User: The target is a transcription activator effector-binding protein from Bacillaceae.

Target: MIQNSIATFKCEVVQRKLQLVGKSATGNFPQSFPEVAMNVQQDFENRRDEVNHVVDHEVIYCPYLANSLIATYFACVEVNEFSSILDGMMAISIPMTTYAKISCSNKTVDKGYEKIFYWMKENGYRQESLEKAFPMEVFYFEDDVEEEIVELYIPIIN

Starting binder: KQRFSFFFAQILKEIIENSPSPIARTVARFYLQLYKLRNAVSLDTYMKLRYILRDILERFARGEITADEARELWIAAMREAGVTEEEIEEALQ

Co-folded model of the target and the binder:
């Protein structure tokens, strides 16, 4: 059977500077996941339309930080300027950062992670310290489809 | 529409490969098995299995059951939830 998927697994280096507004949640890792991450995504989705100056309402940026004890997951939209921050929300300013990026889908993200780390190794790219830059999952929402684009951003050392 | 966050599977793999703690590696292996079921079962079944697995692994971490006993309880839980034998075998690999 030929697999029909929108995942291209295209790998590239990109630079991004981002202003994000959204919600975060922290929980014990791995015991509280995926629930903590799914809940913050749902909580933000319920209030997403409240955010002003949104660049693209259908693109959700999810930075994360994790170790063997706890993880924090974010669910945000990009804004072109910050305004008064809504109750229960936060603003994140991400400085110009270099990422290794792969395009995959919600059905192929595990393969996407395998491929981006392999590609980074083959090309001599090393992941940046989590203390300096967070990786992120970027979701491209689309109504009426089961397979949505997901991009994975791994910050790399220049 | 229900959306999974996928980052934790990558962190679990890193724990399995790099953690000096045998308990942490074992716990991470079990959670990775659950993650492998994410496309084989409904979201409701997945969350039910996660709750059961958390209880099993707390008992293991407290020394109340062995890793082999935890594996048998986990396999039984997957069967009771309607996971097929083929899916169980795949998750355990």
């Amino acid at each position: 059977m030929i697999q029909n998927s929108i995942a291209t697994f295209k790998c590239e280096v990109v630079q991004r500077k981002l202003q994000l507004v959204g919600k975060s949640a922290t929980g014990n890792f791995p015991q509280s996941f995926p629930e903590v991450a799914m809940n913050v995504q749902q909580d933000f989705e319920n209030r997403r339309d409240e955010v002003n100056h949104v660049v693209d309402h259908e693109v959700i940026y999810c930075p994360y930080l994790a170790n063997s004890l706890i993880a924090t997951y974010f669910a945000c939209v990009e804004v072109n300027e910050f305004s008064s921050i809504l109750d229960g929300m936060m603003a994140i300013s991400i400085p110009m950062t270099t990422y290794a990026k792969i395009s995959c889908s919600n059905k192929t993200v595990d393969k996407g992670y395998e491929k981006i780390f392999y590609w980074m190794k083959e090309n001599g790219y090393r992941q940046e310290s989590l203390e300096k830059a967070f990786p992120m999952e970027v979701f491209y929402f689309e109504d009426d489809v089961e397979e949505e684009i997901v991009e994975l951003y791994i910050p790399i050392i220049n | 529409k229900q959306r999974f966050s996928f980052f934790f599977a990558q962190i679990l793999k890193e724990i399995i490969e790099n953690s000096p703690s045998p308990i942490a590696r074992t716990v991470a292996r079990f959670y990775l098995q659950l993650y492998k079921l994410r496309n084989a079962v409904s979201l409701d079944t997945y969350m039910k299995l996660r709750y059961i697995l958390r209880d099993i692994l707390e008992r293991f971490a407290r020394g109340e059951i062995t890793a082999d006993e935890a594996r048998e309880l986990w396999i039984a839980a997957m069967r009771e939830a309607g996971v097929t034998e083929e899916e169980i075998e795949e998750a355990l690999q």

Expert: All structures and binding outcomes here are predictions, with no experimental measurements behind them.

User: The first trial is R3L. In the binder's opening loop, R3 forms salt bridges with target E45 and E148 and touches F141. What happens?

Expert: It is predicted to be neutral, so the starting binder remains the current lead. Leucine meets target M38 and Q41 instead, perhaps offsetting the lost charge pairs.

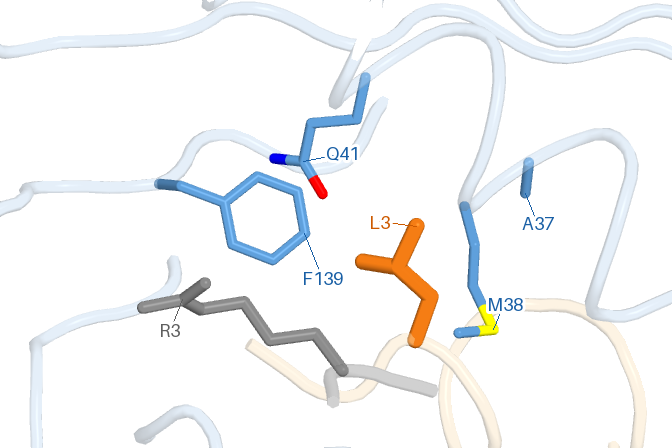
R3L near target M38 and Q41, with the old side chain overlaid in gray, the new in orange and target residues in blue. Dashes in these pictures mark polar contacts in a single prediction; the description keeps to bonds found in a majority of the models.

User: What about S5H with L12A? Loop residue S5 touches target Y73, while L12 in helix 1 meets target F29 and P30.

Expert: The pair is inferior by the score and is dropped. No reliable pose emerges, leaving the cause unclear.

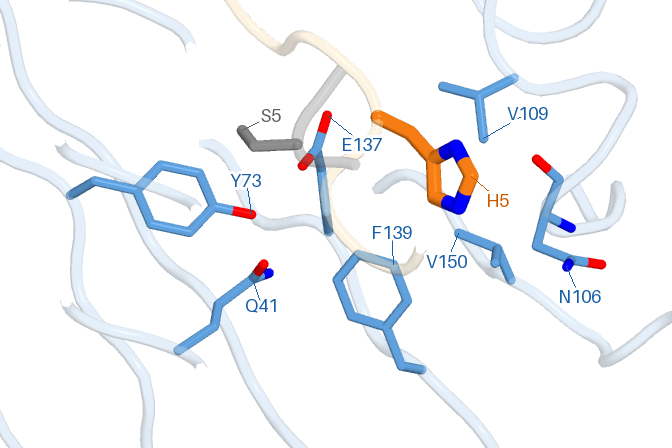
S5H near target Y73, E137 and F139.

User: And Q2E, F7V and F8I? Q2 grazes target M38. In helix 1, both phenylalanines contact target F29 and F33, with F7 also reaching Y64, A71 and Y73, and F8 reaching P34.

Expert: The calculation disfavors this set. Lost aromatic packing may contribute, but the pose is uncertain.

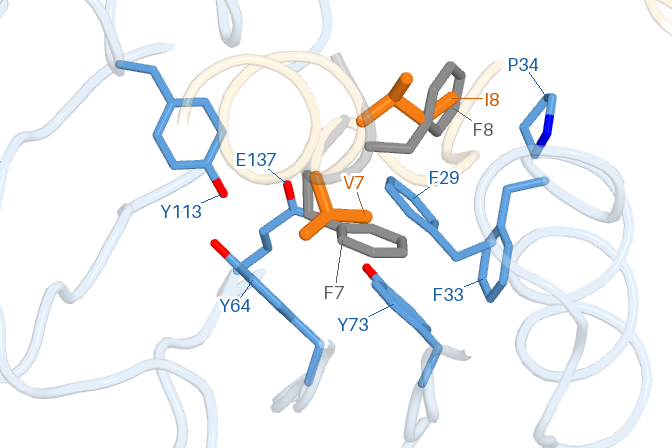
F7V and F8I among target F29, F33, P34 and Y64.

User: How does F6G fare? In helix 1, F6 lies against target N106, V109 and F139, and its backbone hydrogen-bonds to E137.

Expert: It is predicted to bind better and becomes the current lead. Glycine retains only the backbone bond, suggesting that the ring fits poorly despite its contacts.

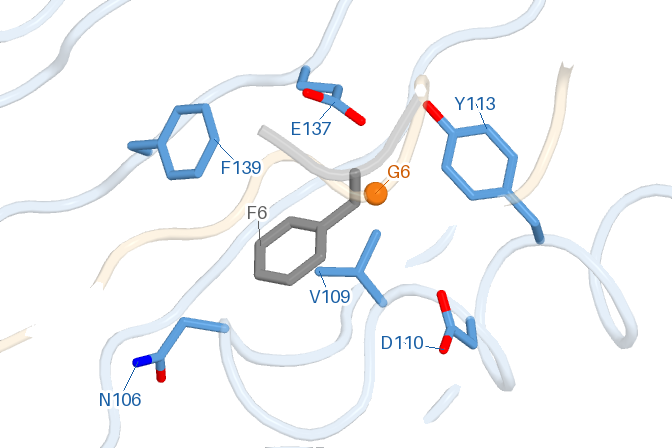
F6G beside target N106, V109, E137 and F139.

User: Next come G6L and I15M. G6 has that backbone bond, and I15, further along the helix, touches target F29 and S68.

Expert: Together they are computed to be highly unfavorable, with no dependable pose. Renewed crowding at position 6 is plausible, although I15M may also matter.

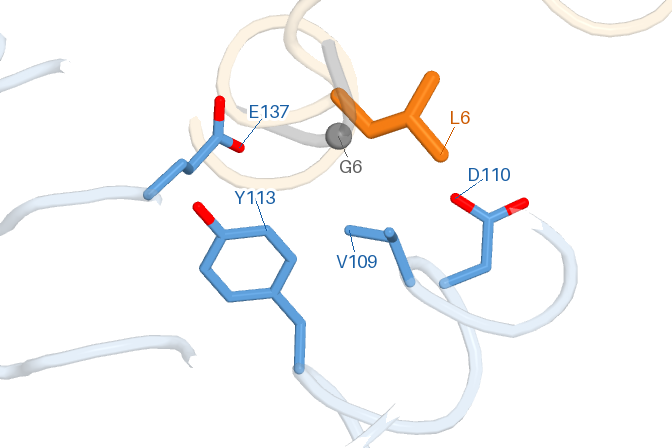
G6L near target V109, Y113 and E137.

User: What of S5K, Q10L and R38Y? S5 hydrogen-bonds to target Y73 and E137, Q10 in helix 1 meets target Y113 and F117, and R38 in helix 2 pairs with target D110.

Expert: This variant is predicted to bind worse. Losing the salt bridge could contribute, but there is no trustworthy pose to check.

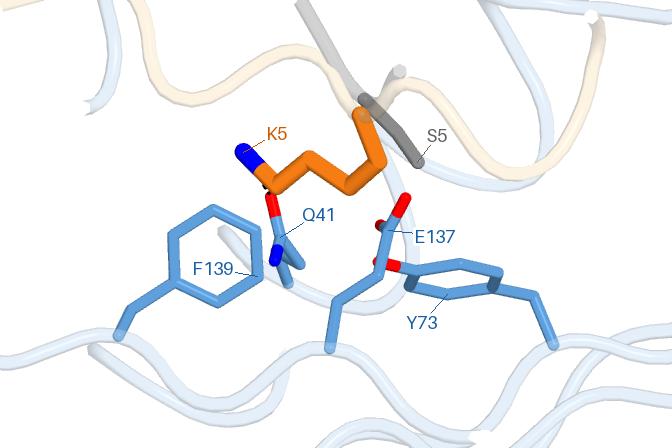
S5K beside target Q41, Y73 and E137.

User: And S5P, F8Q and Q10V? S5 and Q10 have those same partners, and F8 rests on target F29, P30 and F33.

Expert: The calculation favors the trio, which is carried forward. Proline trades hydrogen bonds for packing against target P34 and A37, keeping Y73. Q8 meets target F29, F33 and P34, while V10 retains target Y113 and F117. Compact nonpolar residues may suit positions 5 and 10, though no substitution is isolated.

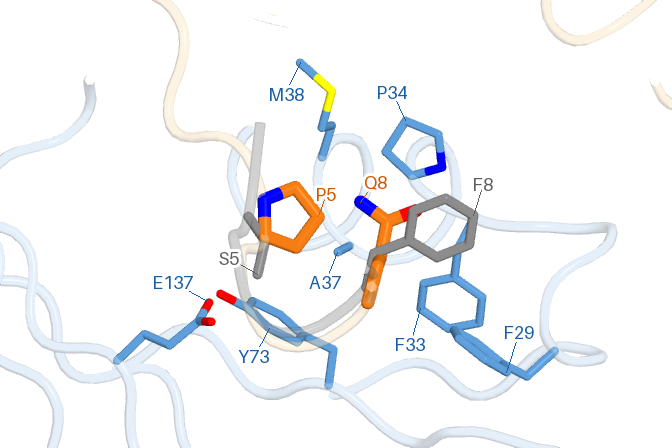
S5P and F8Q among target F29, P34, A37 and Y73.

User: What does F4L do? This loop phenylalanine contacts target P34 and M38.

Expert: The variant is far superior by the score and becomes the current lead. Leucine keeps both partners, and binder Q2 gains hydrogen bonds with target N106. A smaller hydrophobic residue may let the loop settle better.

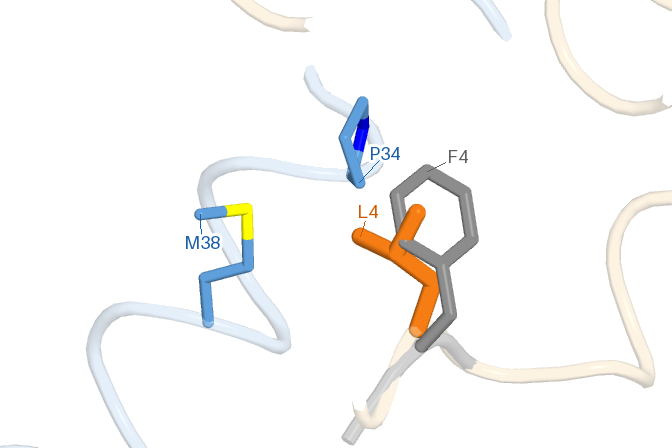
F4L beside target P34 and M38.

User: What about F7V alone? F7 nestles among target F29, F33, Y64, A66, A71 and Y73, with its backbone bonded to E137.

Expert: It is predicted to be strongly deleterious. Valine keeps the backbone bond but packs only against target Y64, probably leaving the aromatic pocket underfilled.

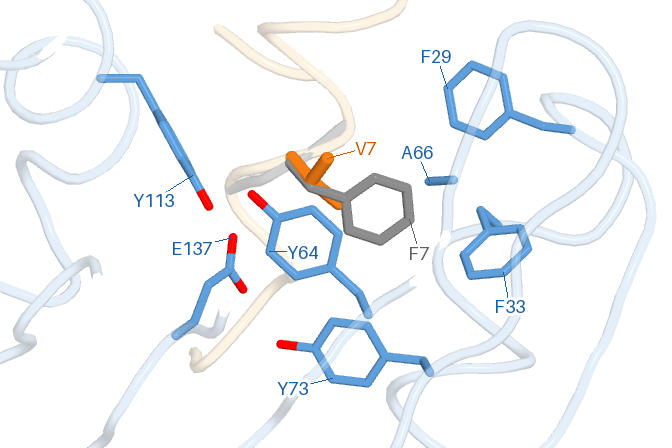
F7V among target F29, F33, Y64 and Y73.

User: And F7N, in that same pocket?

Expert: Predicted binding is much worse, so F7 stays. The pose is unresolved, but a small polar amide seems ill suited to these nonpolar surroundings.

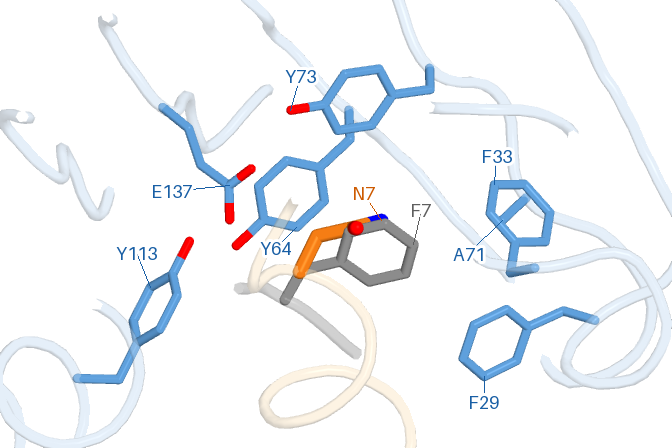
F7N near target F29, F33, Y64 and Y73.

User: How about I11L, in helix 1? I11 touches target F29, A66 and N67.

Expert: The score is essentially unchanged, and I11 stays. Leucine reaches the same partners, suggesting that either branching pattern fits.

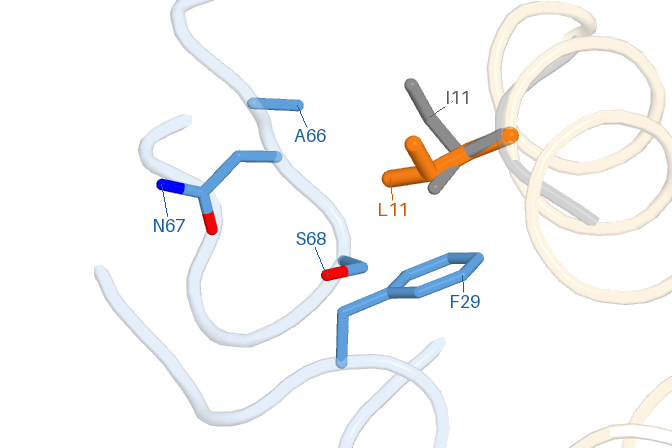
I11L beside target F29, A66 and N67.

User: Consider K1R, I11Q and N39F. K1 pairs with target E148, touches E146 and bonds to the E142 and V145 backbones. I11 sits as before, and N39 in helix 2 touches target K107 and bonds to its backbone.

Expert: The calculation strongly disfavors them. R1 moves to target E45 and E58, near the like-charged R48. Q11 adds a bond to the target N67 backbone, while F39 still touches target K107 but loses its bond. Repulsion or added polarity at position 11 might contribute, but the effects cannot be separated.

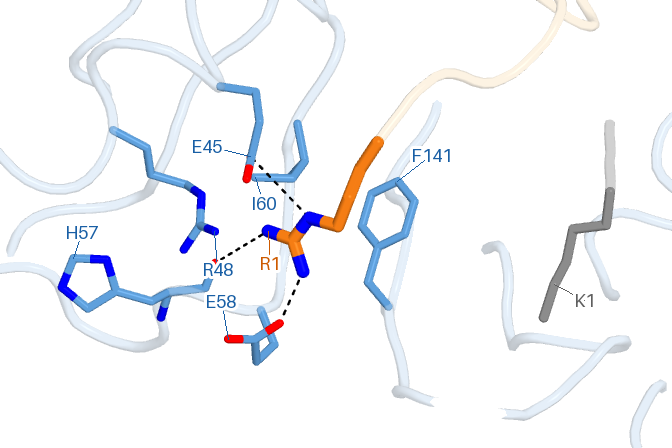
K1R, with the old side chain overlaid, near target E45, R48 and E58.

User: What happens with R38D? R38 forms a salt bridge with target D110 and bonds to the K107 backbone.

Expert: It is far inferior by the score. Aspartate holds no stable target contact, probably because it is short and shares the negative charge of target D110.

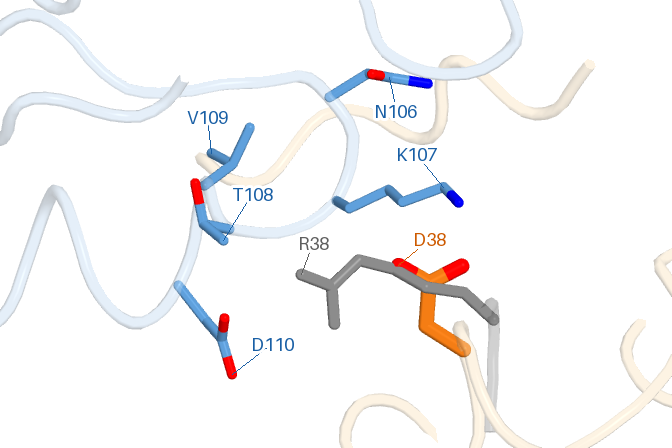
R38D near target K107 and D110.

User: And K1F with I15S? K1 engages target E142, V145, E146 and E148, while I15 meets target F29 and S68.

Expert: The pair is computed to be unfavorable. F1 finds no lasting partner, and S15 only brushes target S68. Lost charge pairing, lost hydrophobic packing or both could be responsible.

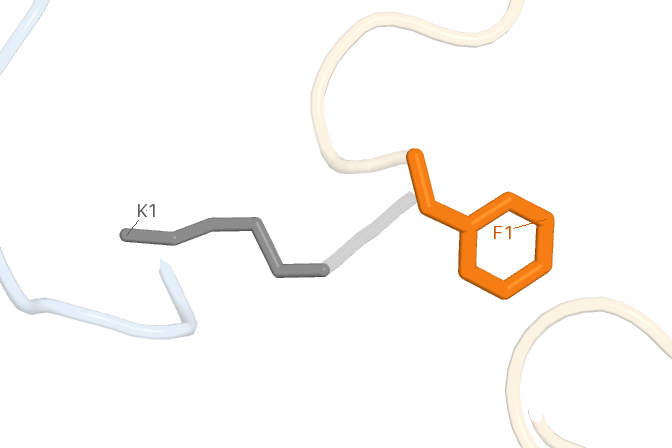
K1F, with the old side chain overlaid and no target residue close enough to draw.

User: What about L4A, where leucine rests on target P34 and M38?

Expert: It is predicted to bind much worse. Alanine loses both contacts and merely grazes target F139. Taken with F4L, this suggests that the position prefers an intermediate size.

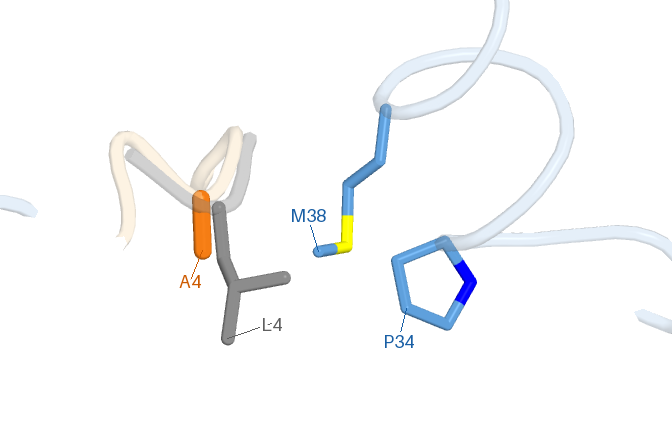
L4A near target P34 and M38.

User: How do Q2L and R50Y fare? Q2 hydrogen-bonds with target N106. In helix 3, R50 bonds to the target Q31 and F33 backbones, touches P34 and pairs with E35.

Expert: They are predicted to be beneficial and join the current lead. L2 shifts to target Q41 and Q42. Y50 lies across target Q31, F33, P34 and E35, keeping the Q31 bond. Broader packing may outweigh the lost polar interactions, though neither substitution can be credited alone.

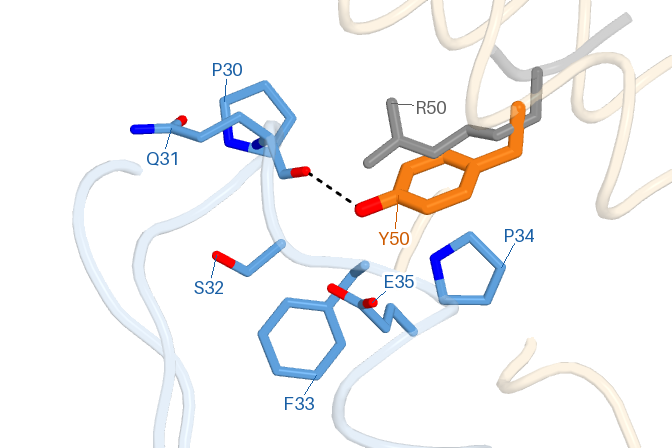
R50Y beside target Q31, F33, P34 and E35.

User: And R3V? R3 now touches target F139 and F141, pairs with E148 and bonds through its backbone to Q41.

Expert: The calculation shows no clear preference, so R3 stays. Valine keeps that packing and the backbone bond, implying that the salt bridge is dispensable.

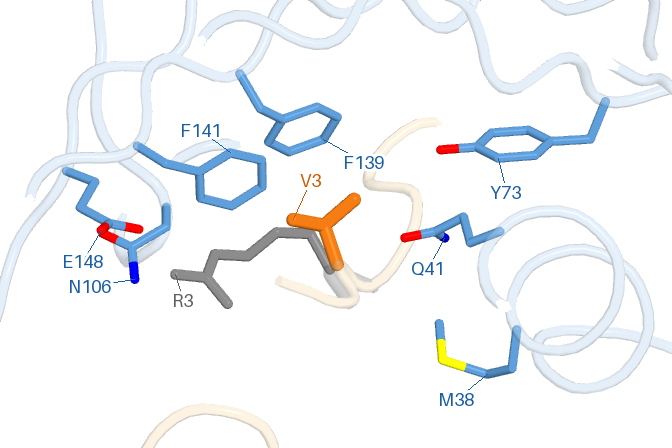
R3V among target Q41, F139, F141 and E148.

User: What of L2Q, Y35W and L57A? L2 meets target Q41 and Q42, Y35 in helix 2 touches target D110, and L57 in helix 3 has no persistent target contact.

Expert: The combination is predicted to be neutral and is not adopted. Q2 regains its bonds with target N106, W35 adds contact with target V109 and a bond to D110, and A57 stays off the interface. These added contacts bring no net gain, though opposing effects could be hidden.

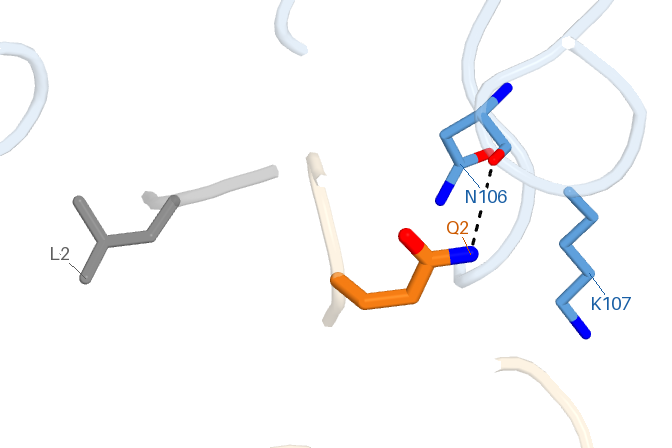
L2Q, with the old side chain overlaid, near target N106 and K107.

User: Which design ranks highest overall?

Expert: The one carrying Q2L, F4L, S5P, F6G, F8Q, Q10V and R50Y is far superior to the start by the score, with a confidently predicted interface.

Sequence: KLRLPGFQAVILKEIIENSPSPIARTVARFYLQLYKLRNAVSLDTYMKLYYILRDILERFARGEITADEARELWIAAMREAGVTEEEIEEALQ

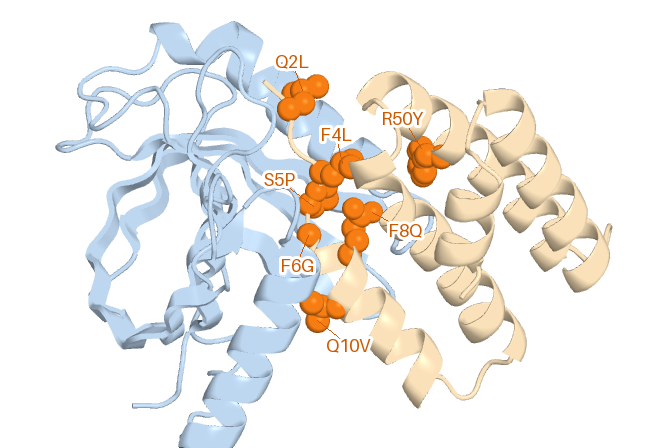
The final complex, with the target pale blue, the binder pale orange and side chains that differ from the start as orange spheres.

User: What does this target want from a binder?

Expert: The predictions most clearly favor phenylalanine at binder position 7 in the target's aromatic pocket, leucine at 4 against target P34 and M38, glycine at 6 beside target E137, and arginine at 38 facing target D110.

Support for binder L2, P5, Q8, V10 and Y50, and for keeping K1 and I15, comes only from grouped substitutions. Position 3 tolerates arginine, leucine or valine, and position 11 accepts isoleucine or leucine.

The calculations argue against small replacements at 7, alanine or phenylalanine at 4, bulk at 6 and negative charge at 38.